The starting design is a nanobody that sits with its CDR2 and CDR3 loops against the strands and neighbouring loops of its target, a ThiS family protein from unclassified Deltaproteobacteria. All structures and binding effects described here are computed, and none has been measured.

Target sequence: MAEVNIQGIFGNRFLREKFILNLKEGVSIKEVFSKIDSHLKIKFFKKNLKGLSGGIVILVNGQPVRSPSESDISIKDDDQISILRVIAGG

Starting nanobody: QVQLQESGGGLVQPGGSLRLSCAASGSISRIYVMGWYRQAPGKQREPVAISINERNLMYAEPVKGRFTISRDNAQNKVYLQMNSLKPEDTAVYYCWLNDVGEMRESWGQGTQVTVSS

In silico complex, binder last:
């Protein structure tokens, strides 16, 4: 199962979360973002696909992804996704 | 546990340059993010420059084109080259590290940068 960790302020929410997503087949980062919103019962990640230009650091197994909307990376079972807000982007 | 040691602060005239250094020691996961924050008197601490890795760098808008962050992963060090300094850059500058897997951040003690004629 894929592990997600999230740190920082996203919208008006402070998040410091670690949880598991059940991904039976490879999915896009956009789909992972939608699943994060569903898991946390929020409406932030699906709407915020700018990544680094929006001050959001995304790491997949330690490798940076600049833009989830322009990435063709497939997220699989056993992947680790880390999401940080590091520089205030507006 | 991670310990951060900063150096390189000081007093400079407007237009001058300084180079800050920070060394990380202790138990660090393989995946970590490092960078610099600053805090001026009476203001909130704010991010300045972040090194995700040696090639993926982020800058706050007021410092773009003037400051350069660089990172030496072999020695767990991060540097901030500050050029064209302005009085509004006056602040305590803090080294910062986020151990991503542990969701744990660490802070240095801070180094004073004063830009004044």
């Amino acid at each position: 199962m894929a592990e997600v960790n999230i740190q920082g302020i996203f919208g008006n929410r402070f998040l410091r979360e670690k949880f598991i997503l059940n991904l039976k087949e490879g999915v896009s980062i956009k789909e992972v973002f939608s699943k994060i919103d569903s898991h946390l019962k929020i409406k932030f990640f699906k709407k915020n696909l700018k990544g680094l230009s929006g001050g959001i650091v995304i790491l997949v197994n330690g490798q940076p992804v600049r833009s989830p909307s322009e990435s063709d990376i497939s997220i699989k079972d056993d992947d680790q996704i880390s999401i940080l807000r590091v520089i205030a982007g507006g | 546990q991670v310990q951060l040691q900063e150096s390189g602060g000081g007093l400079v005239q407007p237009g001058g340059s300084l180079r800050l250094s920070c060394a990380a020691s202790g138990s660090i996961s393989r995946i970590y993010v490092m960078g610099w924050y600053r805090q001026a008197p009476g203001k909130q601490r704010e991010p300045v420059a972040i090194s995700i890795n040696e090639r993926n760098l982020m800058y706050a808008e007021p410092v773009k084109g003037r400051f350069t962050i660089s990172r030496d992963n072999a020695q767990n060090k991060v540097y901030l080259q500050m050029n064209s300094l302005k009085p509004e850059d006056t602040a305590v500058y803090y080294c910062w590290l986020n151990d991503v897997g542990e969701m744990r951040e660490s802070w240095g003690q801070g180094t004073q940068v004063t830009v004044s004629s």

Residues are numbered sequentially along each chain, not by an antibody scheme. In CDR2, Ile50 and Met58 cover the target's Val86 and Ile87, while Ile52 and Asn56 meet its Pro64. CDR3 runs from target Leu59 and Leu84 across to Asn5, Gln7 and Arg16 through Lys18. CDR1 touches target Gly62, and the framework reaches target Val86 and Ile87.

Each mutant is compared with the parent sequence, the best design so far. Its mutations carry forward only if predicted binding improves.

## Mutant 1

Q: What does I50G+E102Q do, removing a CDR2 side chain and a CDR3 charge?

A: Predicted binding is greatly reduced, and the model cannot place the nanobody reliably. Ile50 rests on target Val86 and Ile87 in the parent, whereas Glu102 only grazes target Arg16. Lost hydrophobic packing is the likelier cause, although the mutations are not separated.

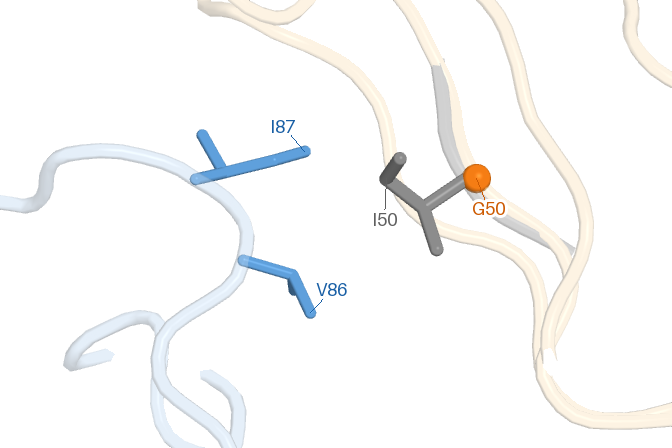
I50G laid onto the parent's pose, with the old side chain gray, the new residue orange and target Val86 and Ile87 blue. Dashes in these pictures mark polar contacts in a single prediction; the text goes by what most predictions agree on, which may be fewer bonds.

## Mutant 2

Q: How does N56T, in CDR2, fare?

A: It is predicted to bind better and becomes the parent sequence. Threonine gives up asparagine's hydrogen bond to target Arg66 but stays against target Pro64, where binder Asn53 now joins it. Binder Glu102 also gains a backbone hydrogen bond to target Arg16. The compact, branched side chain may help the loop settle around the proline.

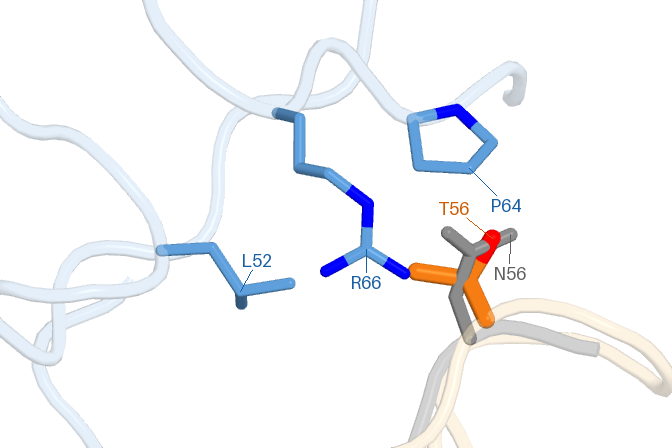
N56T with target Leu52, Pro64 and Arg66.

## Mutant 3

Q: What happens with W96M+E102Q, both in CDR3?

A: This mutant is less likely to bind, by the model. Trp96 brushes target Val86, while methionine finds no lasting contact. Gln102 keeps the backbone bond to target Arg16, and binder Tyr37 gains a hydrogen bond to the target's Val86 backbone. These small shifts do not explain the decline.

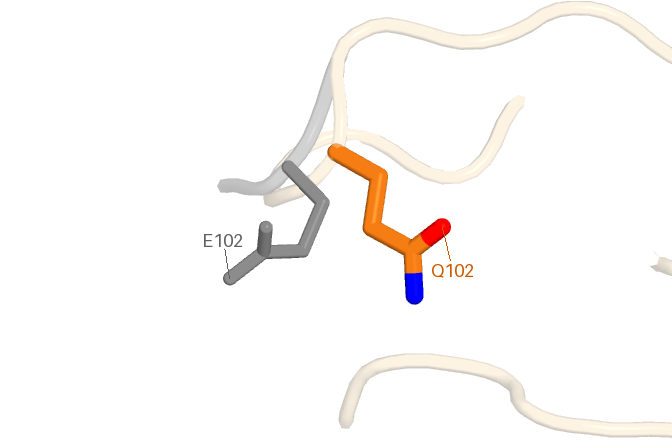
E102Q, with no target residue near enough to draw.

## Mutant 4

Q: V100L lengthens a CDR3 side chain by one carbon. What follows?

A: Predicted binding is reduced. Valine's packing on target Leu59 gives way to a backbone hydrogen bond to target Asn5, and binder Ile52 now touches that leucine instead. Valine's shorter shape probably fits this strand surface more closely.

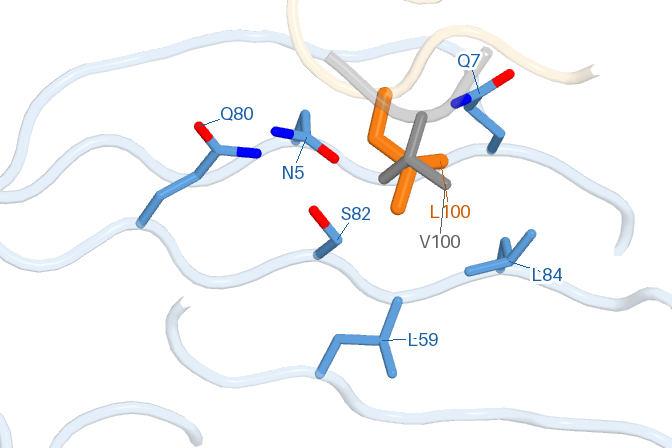
V100L among target Asn5, Leu59, Ser82 and Leu84.

## Mutant 5

Q: What comes of adding acids to CDR2 and CDR3 with T56D+G101D?

A: The pair is predicted to bind worse. Asp101 keeps glycine's backbone bond to target Lys18 and adds a hydrogen bond to target Gln80. Asp56 stays on target Pro64, but binder Asn53 leaves it. The extra bond may not repay the lost packing and the cost of drawing charges out of water.

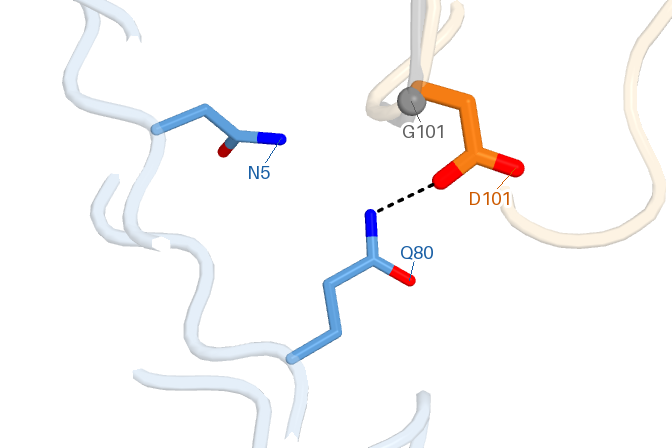
G101D with target Asn5 and Gln80.

## Mutant 6

Q: How does CDR3 respond to the aromatic ring of M103Y?

A: The model finds binding far less likely. Like methionine, tyrosine lies against target Asn5, Gln7 and Arg16 through Lys18, and it adds hydrogen bonds to the target backbone at Glu17 and Lys18. However, binder Glu102 loses its backbone bond to target Arg16. A rigid ring may displace the loop where flexible methionine adapts.

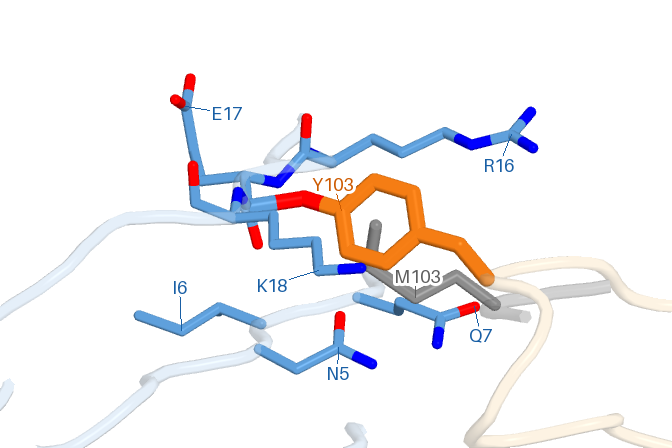
M103Y beside target Asn5, Gln7 and Arg16 through Lys18.

## Mutant 7

Q: What is the effect of W96I, at the start of CDR3?

A: Predicted binding is sharply reduced, with no dependable pose. Trp96 only skims target Val86, so direct contact hardly accounts for this. Its broad ring may support the nanobody's own binding surface, a role that short, branched isoleucine would fill poorly.

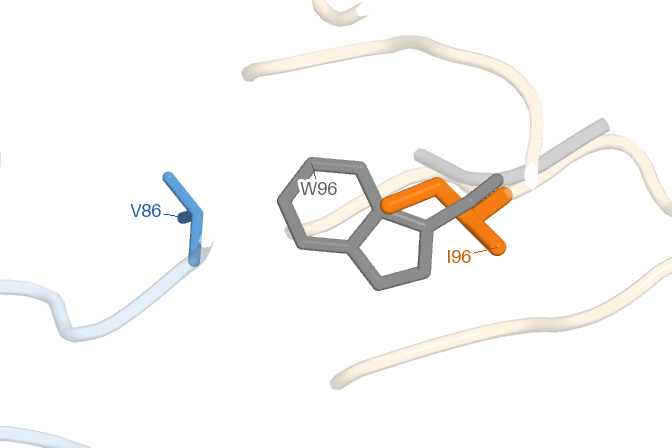
W96I near target Val86.

## Mutant 8

Q: How does T56D+M103I, spanning CDR2 and CDR3, compare with the parent?

A: It is predicted to bind much worse. Ile103 retains most of methionine's contacts but no longer reaches target Glu17. Asp56 remains on target Pro64, yet binder Asn53 loses that contact, and binder Glu102 loses its bond to target Arg16. Both loops seem to loosen, so either mutation could contribute.

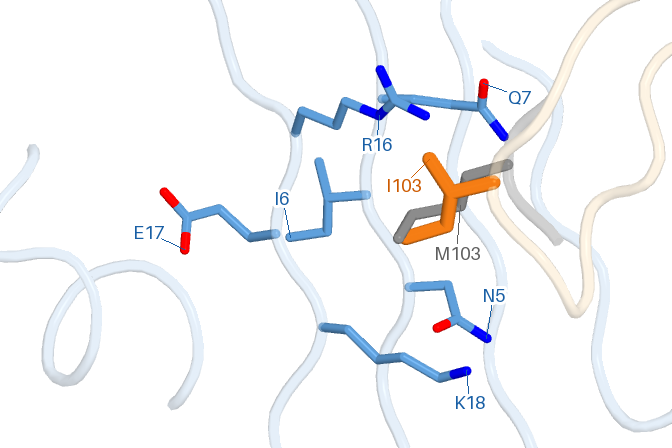
M103I beside target Asn5, Gln7 and Arg16 through Lys18.

## Mutant 9

Q: What about I31Y+N98V, putting a ring in CDR1 and removing an amide from CDR3?

A: Binding becomes far less likely, and the model settles on no clear arrangement. In the parent, Ile31 touches target Gly62, while Asn98 lies on target Leu84 and hydrogen-bonds to target Gln7. Valine's side chain cannot make that bond, a plausible cause, though the tyrosine may also matter.

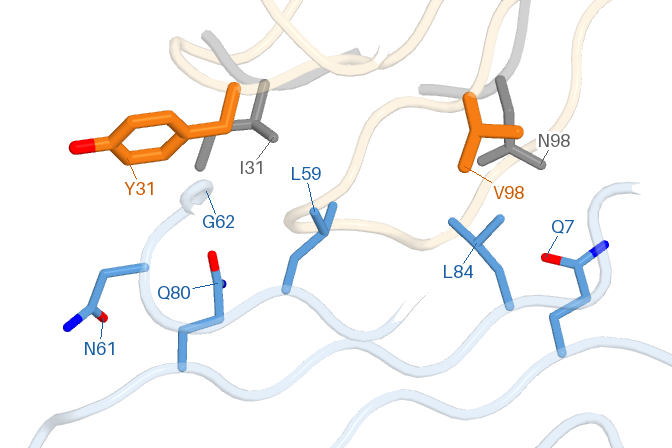
I31Y+N98V with target Gln7, Asn61, Gly62 and Leu84.

## Mutant 10

Q: What does T56D do on its own?

A: Predicted binding is reduced, despite a new salt bridge to target Arg66 and contact between binder Pro47 and target Val86. Aspartate stays on target Pro64, but binder Asn53 again comes away. Asparagine and aspartate both bond to the arginine and both trail threonine, suggesting that fit around the proline matters more. The steeper fall of T56D+M103I also points to a cost from M103I.

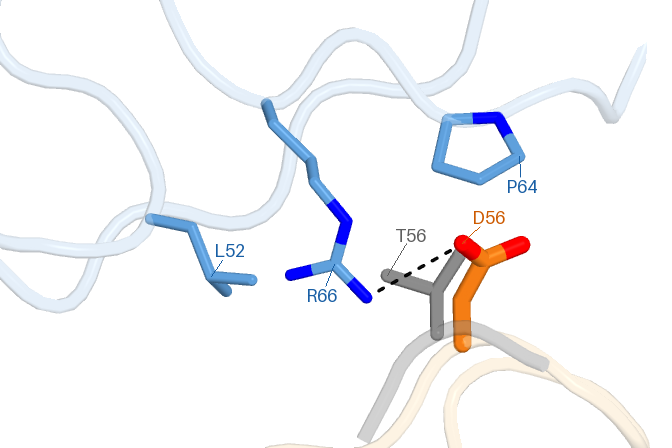
T56D with target Leu52, Pro64 and Arg66.

## Mutant 11

Q: M58I+M103Q replaces methionines in CDR2 and CDR3. With what result?

A: The mutant is predicted to bind worse. Ile58 keeps target Leu52 but loses target Val86 and Ile87. Gln103 stops packing on target Glu17, while forming hydrogen bonds to target Asn5 and the target backbone at Ile6 and Glu17. Binder Val100 also gains a backbone bond to target Asn5. The polar gains apparently fail to offset the lost packing.

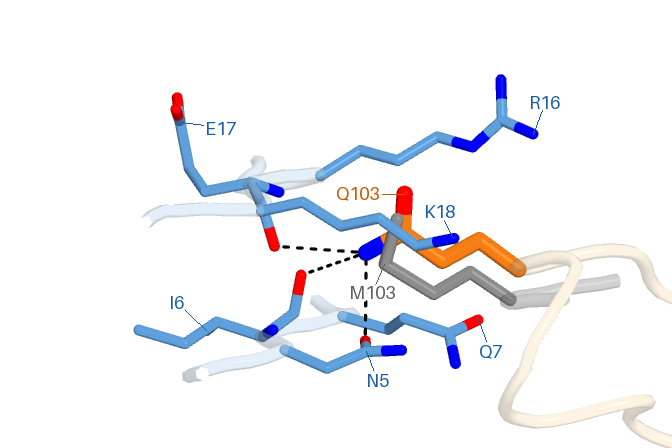
M103Q with target Asn5 through Gln7 and Arg16 through Lys18.

## Mutant 12

Q: I31F+I52V enlarges a CDR1 side chain and trims one in CDR2. What follows?

A: Predicted binding is improved, and both mutations enter the parent sequence. Phe31 extends isoleucine's contact with target Gly62 to Asn61 and Gln80. Val52 trades target Leu52 for Leu59 while keeping Val57 and Pro64. Binder Arg30 now engages target Asn61 and Gly62, and binder Val33 meets target Leu84, although binder Glu102 loses its backbone bond. CDR1 appears to sit closer, but neither mutation can take sole credit.

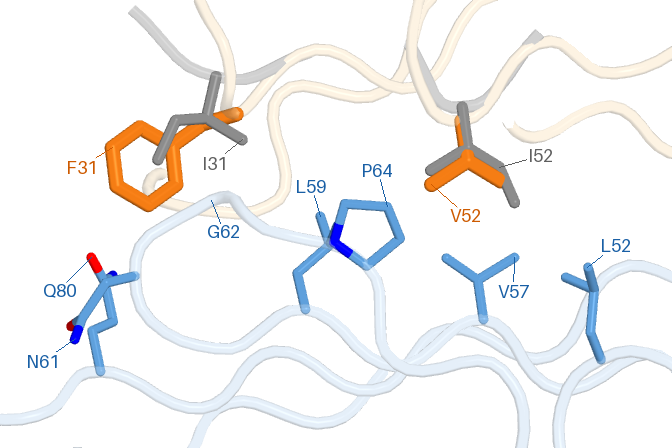
I31F+I52V with target Val57, Leu59, Asn61, Gly62, Pro64 and Gln80.

## Mutant 13

Q: What does M58W+G101I do by adding bulk to CDR2 and CDR3?

A: It is more likely to bind, by the model, and becomes the parent sequence. Met58 touches target Leu52 and Gly55, whereas tryptophan spans target Leu52 and Ile87. Where Gly101 makes only glancing contacts, isoleucine leans on target Gln80 and bonds through its backbone to target Asn5. Binder Glu102 regains its bond to target Arg16. Together, the larger side chains probably cover surface that was loosely filled.

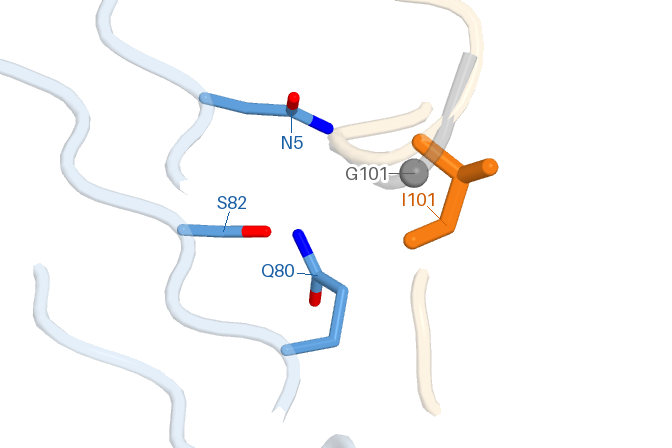
G101I with target Asn5, Gln80 and Ser82.

## Mutant 14

Q: How does L57W+N98D fare, with a ring in CDR2 and an acid in CDR3?

A: It is predicted to bind far worse and yields no trustworthy pose. Leu57 has only marginal contact with target Leu52 and Arg66, while Asn98 bonds to target Gln7 and rests on target Leu84. A charge beside that leucine may be costly. Both mutants that replace Asn98 fare badly, though neither changes it alone.

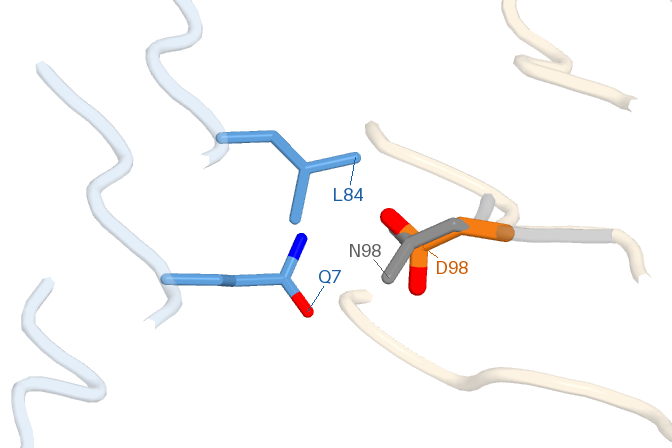
N98D laid onto the parent's pose, with target Gln7 and Leu84.

## Mutant 15

Q: What happens with V33H in CDR1?

A: Predicted binding is greatly reduced, leaving the nanobody's placement uncertain. Val33 sits against target Leu84, on a hydrophobic strand surface. Histidine is probably too large or too polar for that space.

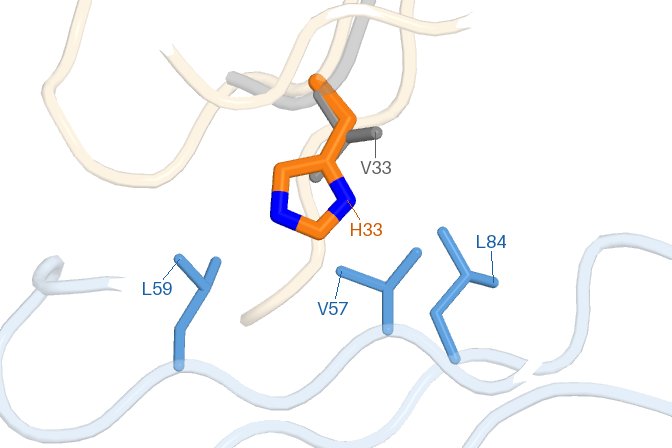
V33H laid onto the parent's pose, with target Val57, Leu59 and Leu84.

## Mutant 16

Q: What comes of I50R+E102F, which adds a charge to CDR2 and a ring to CDR3?

A: The model makes this mutant much less likely to bind and finds no convincing complex. In the parent, Ile50 covers target Val86 and the Glu102 backbone bonds to target Arg16. Arginine, like glycine earlier, would be a poor partner for the valine, although both come with a mutation at binder position 102.

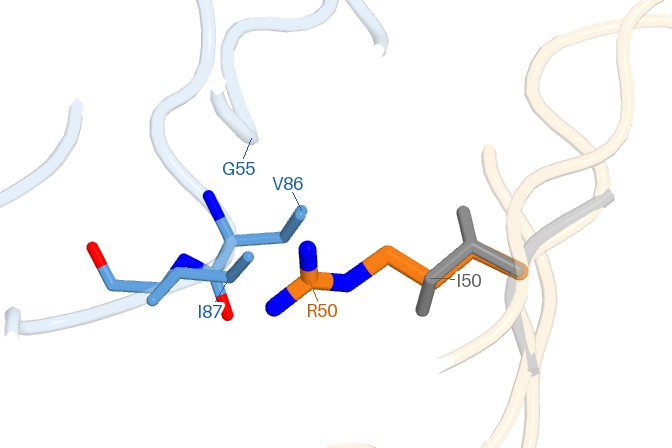
I50R laid onto the parent's pose, with target Gly55, Val86 and Ile87.

## Mutant 17

Q: What does D99H do in CDR3?

A: It is predicted to bind worse. Aspartate and histidine alike scarcely reach target Gln7, but binder Glu102 loses its backbone bond to target Arg16. The effect may be indirect, through the shape of the loop.

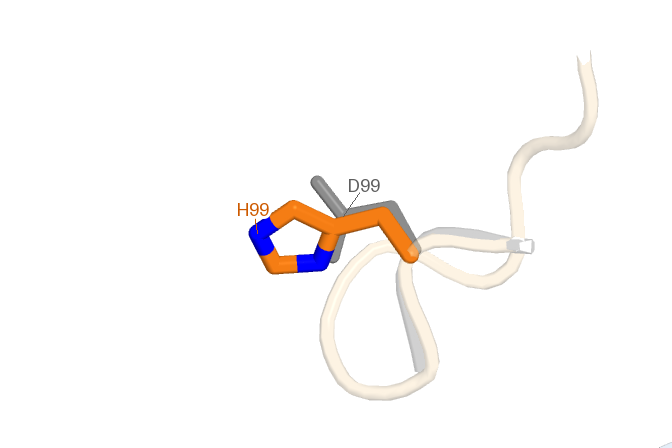
D99H, with no target residue near enough to draw.

## The resulting design

The best design is mutant 13, carrying I31F+I52V+N56T+M58W+G101I. It is predicted to bind far better than the start, with a confidently modelled interface.

Final sequence: QVQLQESGGGLVQPGGSLRLSCAASGSISRFYVMGWYRQAPGKQREPVAISVNERTLWYAEPVKGRFTISRDNAQNKVYLQMNSLKPEDTAVYYCWLNDVIEMRESWGQGTQVTVSS

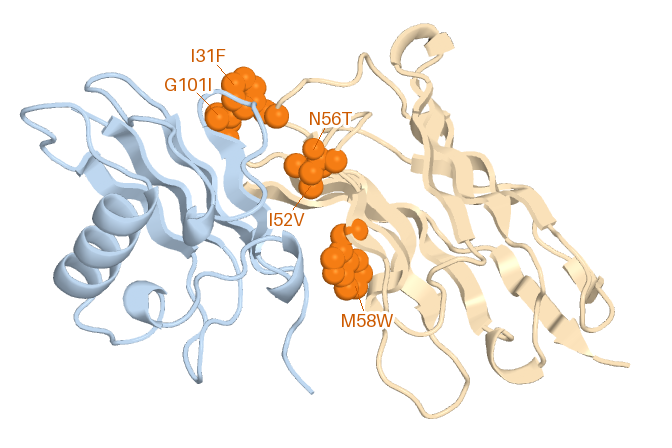
The final complex, with the target pale blue, the binder pale orange and side chains that differ from the start as orange spheres.

The predictions favor well-fitted hydrophobic cover over the target's Val57, Leu59, Leu84 and Val86, supplied by the binder's Val33, Ile50, Val52 and Val100. They favor aromatic rings at binder position 31, by target Asn61 and Gly62, and at 58, across target Leu52 and Ile87. Support for those rings, and for binder Val52 and Ile101, comes from paired mutations. Beside target Pro64, compact, neutral Thr56 is preferred.

In CDR3, the model favors keeping bulky Trp96, Asp99 and the Asn98 amide that bonds to target Gln7. Flexible Met103 lies along target Arg16 through Lys18, while the backbone of binder residues 100 to 103 bonds to target Asn5 and Arg16.

The predictions argue against histidine at binder position 33, aspartate at 56, leucine at 100 and tyrosine at 103, and less directly against replacing Ile50 or Asn98. On this target, an added hydrogen bond or salt bridge is not expected to help when it costs existing packing or backbone pairing.